Designing a nanobody against a mycobacterial hydrogenase chaperone

The target is a HypC/HybG/HupF family hydrogenase formation chaperone from a Mycobacterium species, and the binder is a nanobody of 125 residues.

Target sequence: MCLGIPGQVVRMLDGYNDQVALVDVVGEHRKVNVGMLPEETFAPGDWVIIHMGFVVEKTDKAGAEEAMAGLKLMGSGGGEPEGIN

Starting nanobody: QVQLVETGGGLVQAGGSLRLSCAASGRAISEFLVAWFRQAPGTEREFVALINKEGFTLYADSVKGRFVISRDNDKNMAYLQMNSLKSEDTAIYYCGAVGENLFFDFDNLDNYDYWGQGTQVTVSS

Computed backbone of the complex, before any changes:
Amino acid sequence: MCLGIPGQVVRMLDGYNDQVALVDVVGEHRKVNVGMLPEETFAPGDWVIIHMGFVVEKTDKAGAEEAMAGLKLMGSGGGEPEGIN
Amino acid sequence: QVQLVETGGGLVQAGGSLRLSCAASGRAISEFLVAWFRQAPGTEREFVALINKEGFTLYADSVKGRFVISRDNDKNMAYLQMNSLKSEDTAIYYCGAVGENLFFDFDNLDNYDYWGQGTQVTVSS
């Protein structure tokens, strides 16, 4: 599996036919597509793993902490700088 | 590095159809998530549809059921089939592309690596 970033669902967003959630990712809210997991439901507080704006896995707090720890071990510190050089 | 060129825009009567094309050069379109945005005069560029590398799609509610995004990696193309067009669909349509972005937000214009020049779609009543 490619690397994913953990997030916590804030709420589902209107205007996307229930396919988009607002997710807290390292302290910032981002719009994330949940359409790859059509059999799942998403509620505030749920933990997810995100790749390229799509939820690829539902997880729990421990799993999210493991994912974040893995990202920090790779030297990314929560992600590579966006738009640098 | 990468150029995106939109084609297929034009004038069409309400209820009609158009197919927009987004041609990539420089790198394979298979490396990218591709999105279509549009901008009407006096408004901000708004999300229309996207297709990720795996073929999963997302549509804005205003176009769902009428527009179909697709990709043809062999031809290095992405497409937006627009059916049942309305006057509200009049806009300049832009394709955007992004490779890998850990913090990608599809609705954030700054999160796309490449943009085309846009193609005008005008829907008359």

The site is made mostly of strands and loops. The target's strands supply Ile5, Val20, Val25, Arg30, Lys31 and Phe54, and its loops supply Tyr16, Met36 and Met52. The nanobody faces them chiefly with its binding loops CDR2 and CDR3. Numbering runs sequentially along each chain and follows no antibody scheme.

All structures and changes in binding described here are computed, not measured. Each round makes replacements in the parent, the best nanobody so far, and compares the result with it.

Round 1. What happens on changing phenylalanine 103 to methionine and phenylalanine 104 to threonine, both in CDR3?

Prediction: Binding is expected to be much weaker. In the parent, Phe103 lies against the target's Ile5, Val25, Val26 and Arg30, with a backbone hydrogen bond to Arg30, and Phe104 rests on the target's Met52. The variant cannot be placed reliably. Losing both rings probably removes important hydrophobic packing, though the two effects cannot be separated.

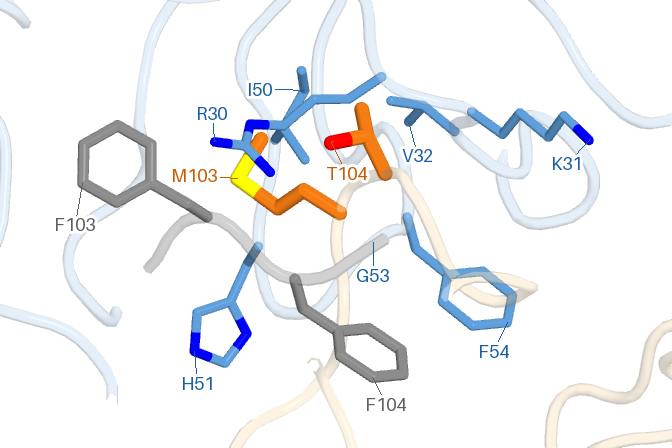
Phenylalanine 103 to methionine and phenylalanine 104 to threonine, laid onto the parent's pose near target Arg30, Lys31 and Phe54, with old side chains gray, new ones orange and target residues blue. These views use one predicted model apiece and draw its polar contacts as dashes; the text goes by what most predictions agree on, which may be fewer bonds.

Round 2. What about phenylalanine 56 to tyrosine, in CDR2?

Prediction: Expected affinity is about the same, so the parent stays. Either ring packs against the target's Met36 and Phe54, and tyrosine also reaches Gly35. The hydroxyl seems to fit without adding much.

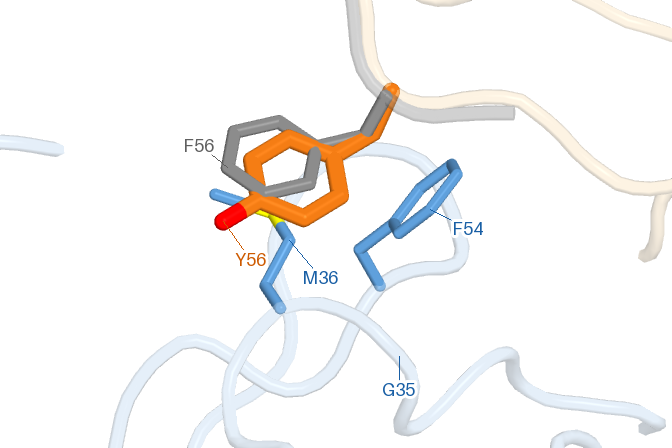
Phenylalanine 56 to tyrosine, beside target Gly35, Met36 and Phe54.

Round 3. How does phenylalanine 104 to tryptophan fare?

Prediction: Predicted binding is essentially unchanged, and Phe104 stays. The larger ring keeps the contact with the target's Met52 and extends to Gly53, while the nanobody's Asp61 gains a hydrogen bond to the backbone of target Tyr16. There appears to be room for either aromatic.

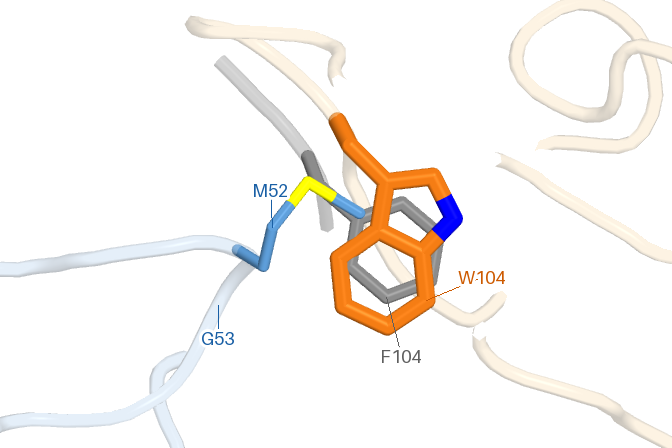
Phenylalanine 104 to tryptophan, beside target Met52 and Gly53.

Round 4. What follows from aspartate 107 to asparagine, in CDR3?

Prediction: This is expected to reduce affinity. Asp107 forms a salt bridge with the target's Lys31, whereas asparagine hardly reaches that lysine. The two side chains are nearly the same size, so the lost negative charge is the likely cause.

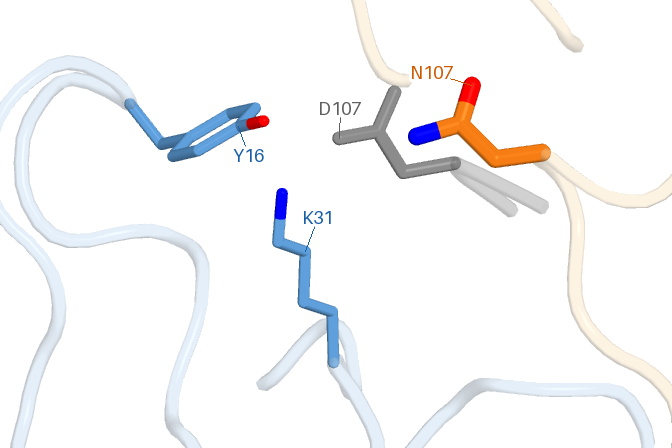
Aspartate 107 to asparagine, near target Tyr16 and Lys31.

Round 5. What does leucine 33 to phenylalanine do in CDR1?

Prediction: The variant is expected to be a weaker binder. Leu33 only grazes the target's Met52 and Phe54, and phenylalanine packs against both. However, the nanobody's Phe56 loses its contact with target Phe54, and its Glu100 loses a hydrogen bond to target His51. The added bulk may displace neighbours that already fit.

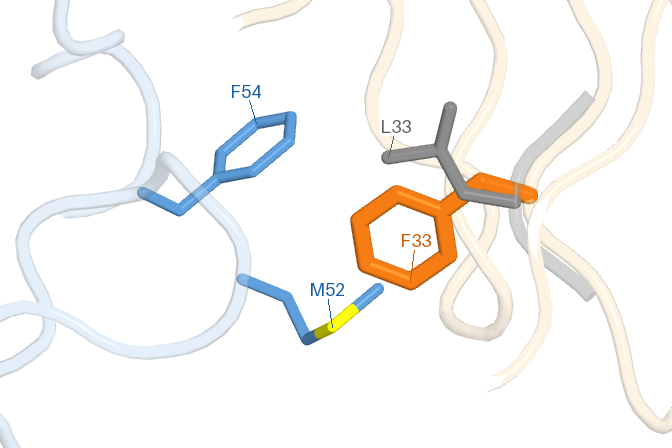
Leucine 33 to phenylalanine, beside target Met52 and Phe54.

Round 6. And asparagine 52 to methionine, in the nanobody's CDR2?

Prediction: Predicted binding is weaker. Asn52 sits against the target's Phe54, and methionine adds the target's Met36 and Met52, which the nanobody's Leu33 now also packs against. Elsewhere, the nanobody's Leu58 leaves target Val20, Asp61 leaves target Gly15, and Glu100 loses its bond to target His51. The longer side chain seems to gain local contact by shifting the wider interface.

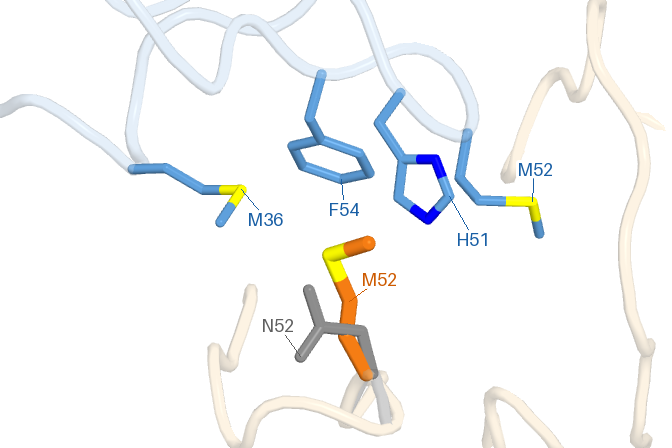
Asparagine 52 to methionine, with the old binder laid onto the new pose, near target Met36, His51, Met52 and Phe54.

Round 7. What is the effect of valine 98 to glutamate, in CDR3?

Prediction: A large reduction in affinity is expected. Val98 packs against the target's Met52, and with glutamate no dependable pose emerges. A longer, charged side chain probably suits this nonpolar contact poorly.

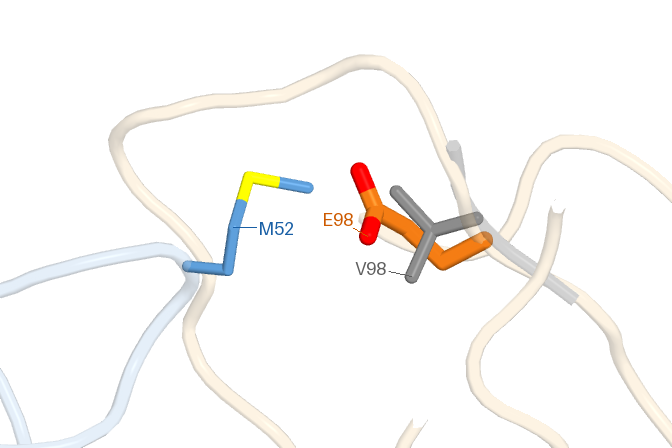
Valine 98 to glutamate, beside target Met52.

Round 8. Does aspartate 110 to serine, in CDR3, change anything?

Prediction: Expected affinity stays about level, and the parent is kept. Neither residue makes lasting contact with the target, so this charge apparently contributes little.

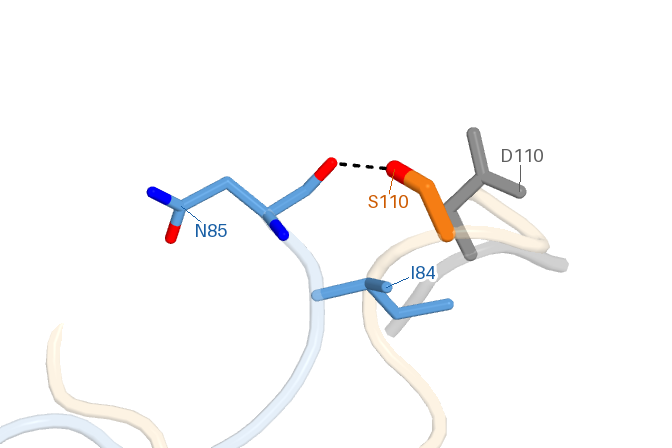
Aspartate 110 to serine, with target Ile84 and Asn85.

Round 9. What about aspartate 110 to threonine?

Prediction: Predicted binding is much the same, and Asp110 stays. Threonine also finds no steady partner on the target, which suggests that the position lies outside the working interface.

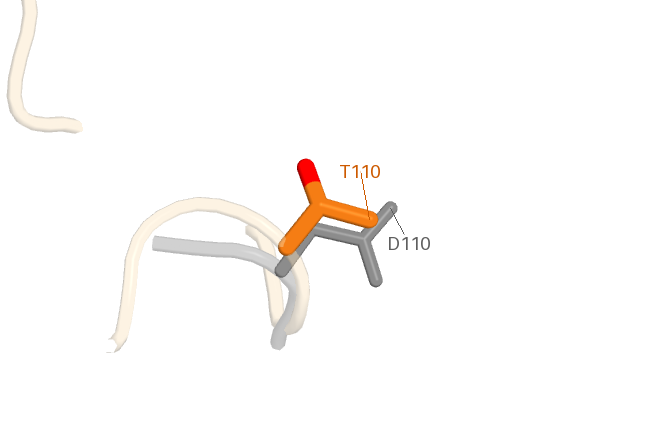
Aspartate 110 to threonine, with no target residue close enough to draw.

Round 10. What comes of glutamate 100 to histidine, in CDR3?

Prediction: The replacement is expected to enhance affinity, and this variant becomes the parent. Glu100 hydrogen bonds to the target's His51 and packs against Met52, while histidine keeps only the packing. The contacts do not explain the gain, although a largely neutral ring may be easier than a carboxylate to hold beside methionine.

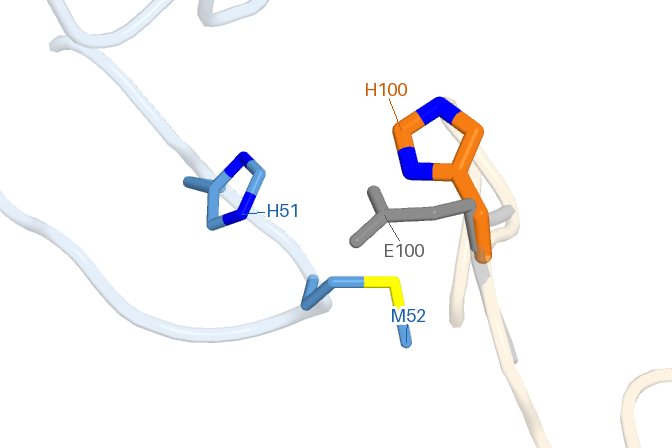
Glutamate 100 to histidine, beside target His51 and Met52.

Round 11. How does leucine 33 to phenylalanine fare with His100 in place?

Prediction: Predicted binding is far weaker than the parent's. The ring again packs against the target's Met52 and Phe54, and the nanobody's Phe56 again loses target Phe54. Seeing this in both backgrounds supports the idea that a large residue at 33 crowds the patch.

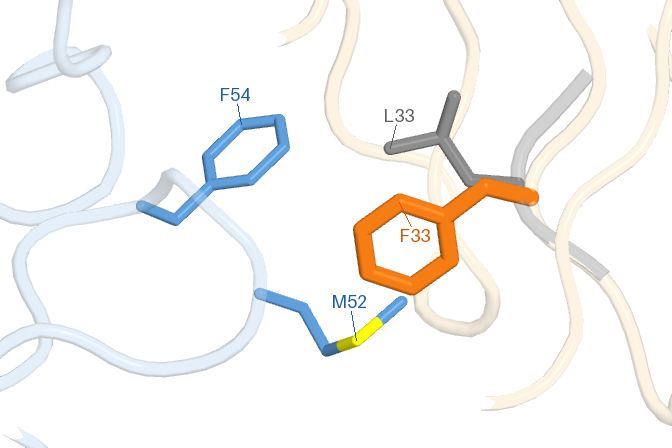
Leucine 33 to phenylalanine in the His100 parent, beside target Met52 and Phe54.

Round 12. What happens with phenylalanine 56 to leucine and tyrosine 59 to lysine, both in CDR2?

Prediction: Together they are expected to reduce affinity. Leu56 still meets the target's Met36 and Phe54, and Lys59 brushes target Tyr16 as lightly as tyrosine does. With the same partners throughout, the cause is unclear, and either lost ring could be responsible.

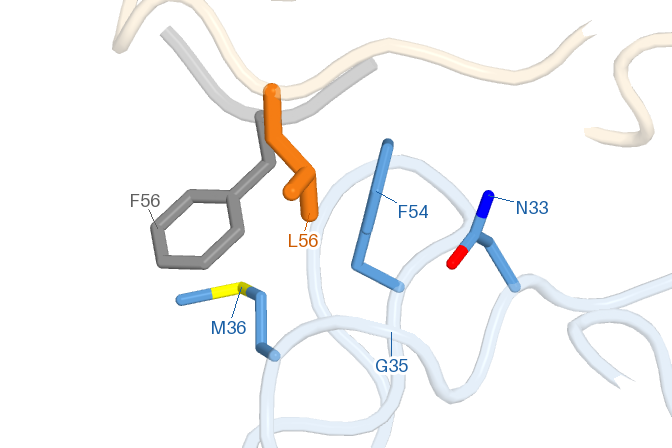
Phenylalanine 56 to leucine, near target Asn33, Gly35, Met36 and Phe54.

Round 13. What of phenylalanine 104 to tryptophan together with aspartate 107 to leucine?

Prediction: This is expected to be a much weaker binder. The parent's Phe104 rests on the target's Met52 and its Asp107 pairs with target Lys31, but the variant has no reliable placement. Rounds 3 and 4 point toward the lost salt bridge, though they use an earlier parent and Leu107 is never tested alone.

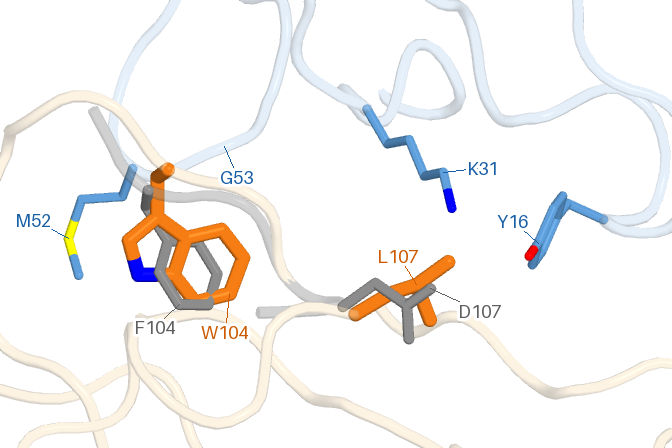
Phenylalanine 104 to tryptophan and aspartate 107 to leucine, with target Tyr16, Lys31, Met52 and Gly53.

Round 14. What results from valine 98 to leucine and phenylalanine 106 to leucine, both in CDR3?

Prediction: Predicted binding is much weaker. In the parent, Val98 meets the target's Met52, and Phe106 nestles among the target's Tyr16, Val20 and Lys31. How the variant would sit is uncertain. Both replacements are hydrophobic, so shape probably matters at one or both positions.

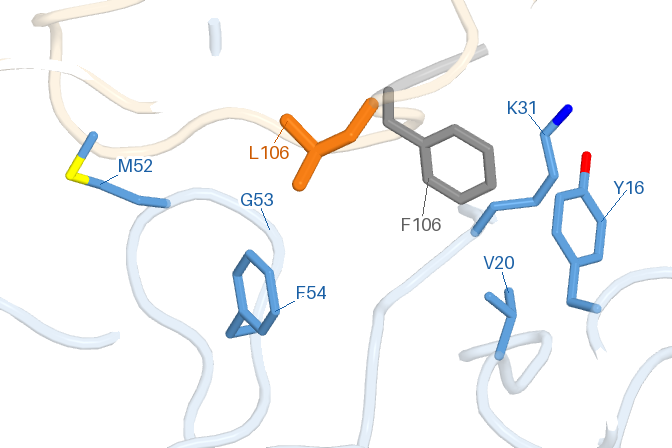
Phenylalanine 106 to leucine, with target residues including Tyr16, Val20 and Lys31.

Round 15. How does leucine 58 to tyrosine, in CDR2, compare?

Prediction: Little change in affinity is expected, and Leu58 stays. Tyrosine keeps the target's Gln19 and Val20 but gives up Tyr16. The nanobody's Phe56 gains target Gly35, while framework residues Asp61 and Lys64 lose their contacts with target Gly15 and Asn17, respectively. These shifts may roughly cancel.

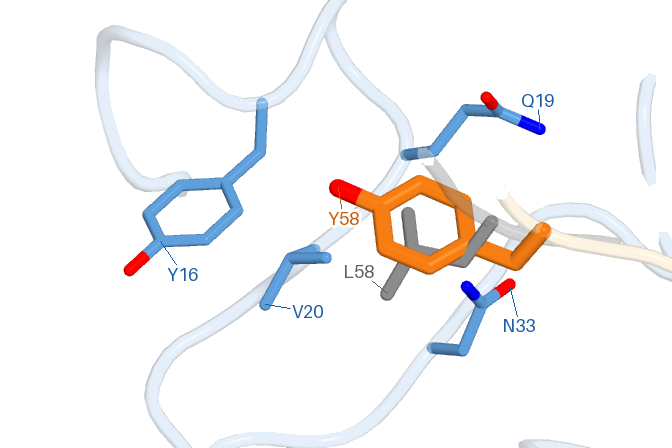
Leucine 58 to tyrosine, near target Tyr16, Gln19, Val20 and Asn33.

Round 16. What follows from glycine 99 to alanine and phenylalanine 103 to tyrosine, both in CDR3?

Prediction: Predicted binding is stronger, and both replacements pass into the new parent. Tyr103 keeps phenylalanine's contacts with the target's Ile5, Val25, Val26 and Arg30, and Ala99, like glycine, only skims target Met52. The nanobody's Asp61 trades a backbone hydrogen bond with target Gly15 for a bond to the backbone of target Tyr16. Its Leu58 leaves target Gln19, and its His100 leaves target Met52. Alanine may stiffen the loop, or the hydroxyl may suit a partly exposed ring, but neither can be credited alone.

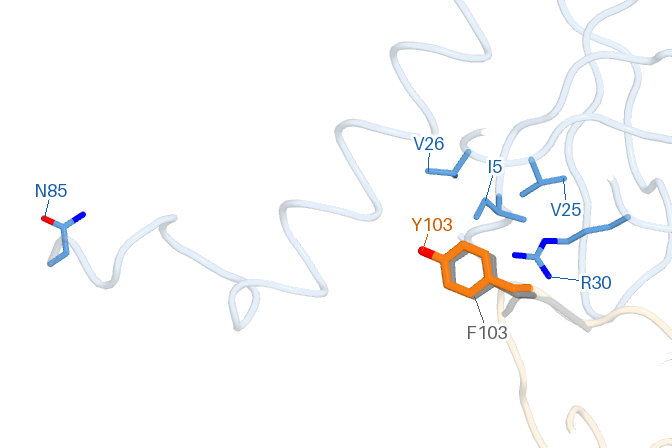
Phenylalanine 103 to tyrosine, with target residues including Ile5, Val25, Val26 and Arg30.

Round 17. What does tyrosine 59 to histidine do?

Prediction: It is expected to reduce affinity. The faint contact of Tyr59 with the target's Tyr16 disappears, while the nanobody's Leu58 regains target Gln19. Such small changes hardly explain the result, and tyrosine may instead help support CDR2.

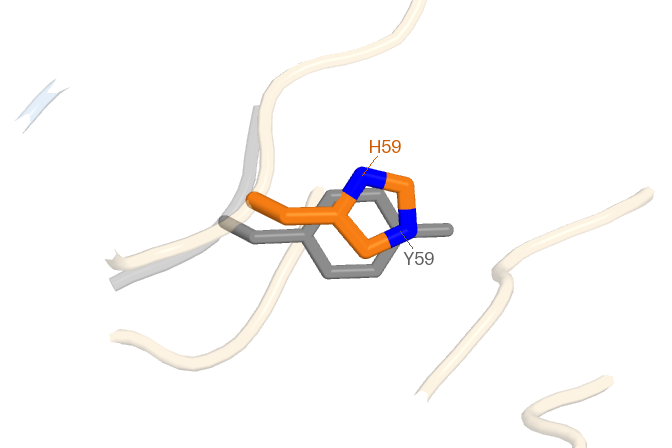
Tyrosine 59 to histidine, with no target residue close enough to draw.

Round 18. What is the effect of aspartate 105 to glutamate, in CDR3?

Prediction: The variant is expected to be a stronger binder and becomes the parent. Both acids pack against the target's Arg30 and hydrogen bond to the backbone of Lys31, but glutamate adds a salt bridge with Arg30. Its longer reach probably makes this possible. That seems to outweigh the lost packing against Lys31, the lost backbone bond from the nanobody's Tyr103 to Arg30, and the lost contact of its Phe47 with target Tyr16.

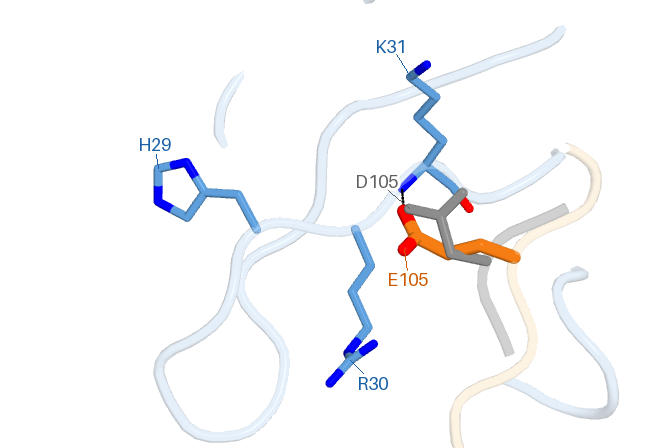
Aspartate 105 to glutamate, beside target His29, Arg30 and Lys31.

Round 19. What about threonine 57 to histidine, in CDR2?

Prediction: Predicted binding is about the same, so Thr57 stays. Both residues make only glancing contact with the target's Gln19 and Asn33, which likely leaves the side chain little influence.

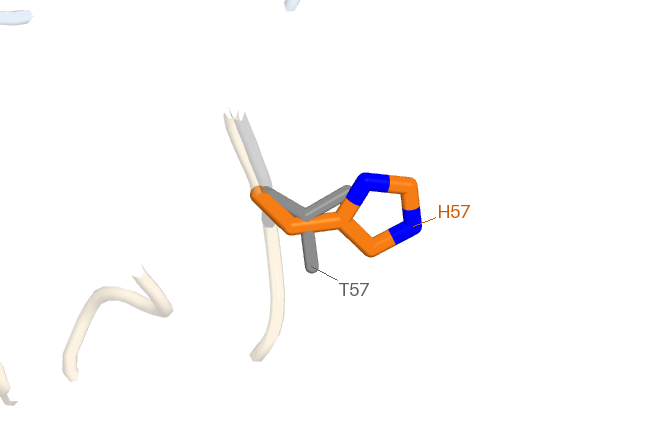
Threonine 57 to histidine, with no target residue close enough to draw.

The best design overall comes from round 18 and carries Ala99, His100, Tyr103 and Glu105, all in CDR3. Its modelled interface is confident, and it is expected to be a much stronger binder than the starting nanobody.

Final nanobody: QVQLVETGGGLVQAGGSLRLSCAASGRAISEFLVAWFRQAPGTEREFVALINKEGFTLYADSVKGRFVISRDNDKNMAYLQMNSLKSEDTAIYYCGAVAHNLYFEFDNLDNYDYWGQGTQVTVSS

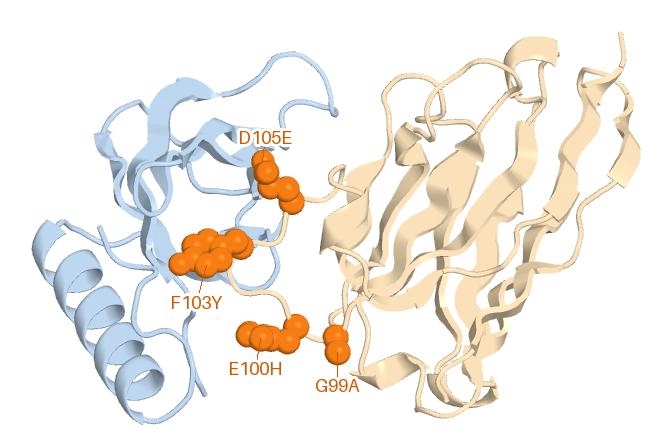
The whole final complex, with the target pale blue, the nanobody pale orange and the side chains that differ from the start as orange spheres.

Against this target, the predictions favor a CDR3 that combines aromatic rings with well-placed acids. The rings are tyrosine at 103 against the target's Ile5, Val25 and Arg30, an aromatic at 104 against Met52 and Gly53, and phenylalanine at 106 among Tyr16, Val20 and Lys31. The acids are glutamate at 105 for the target's Arg30 and aspartate at 107 for its Lys31. Nearby in the loop, the predictions favor a small nonpolar valine at 98 and histidine over glutamate at 100, with Ala99 supported only in combination with Tyr103.

In CDR2, the favored design has Leu50, a compact Asn52 and an aromatic at 56 around the target's Phe54, with Leu58 on the target's Tyr16 and Val20 and tyrosine retained at 59. Positions 57 and 110 appear indifferent to the replacements tried. The predictions argue against extra bulk at nanobody positions 33 and 52, glutamate at 98, removing the charge at 107, and stripping the rings from CDR3.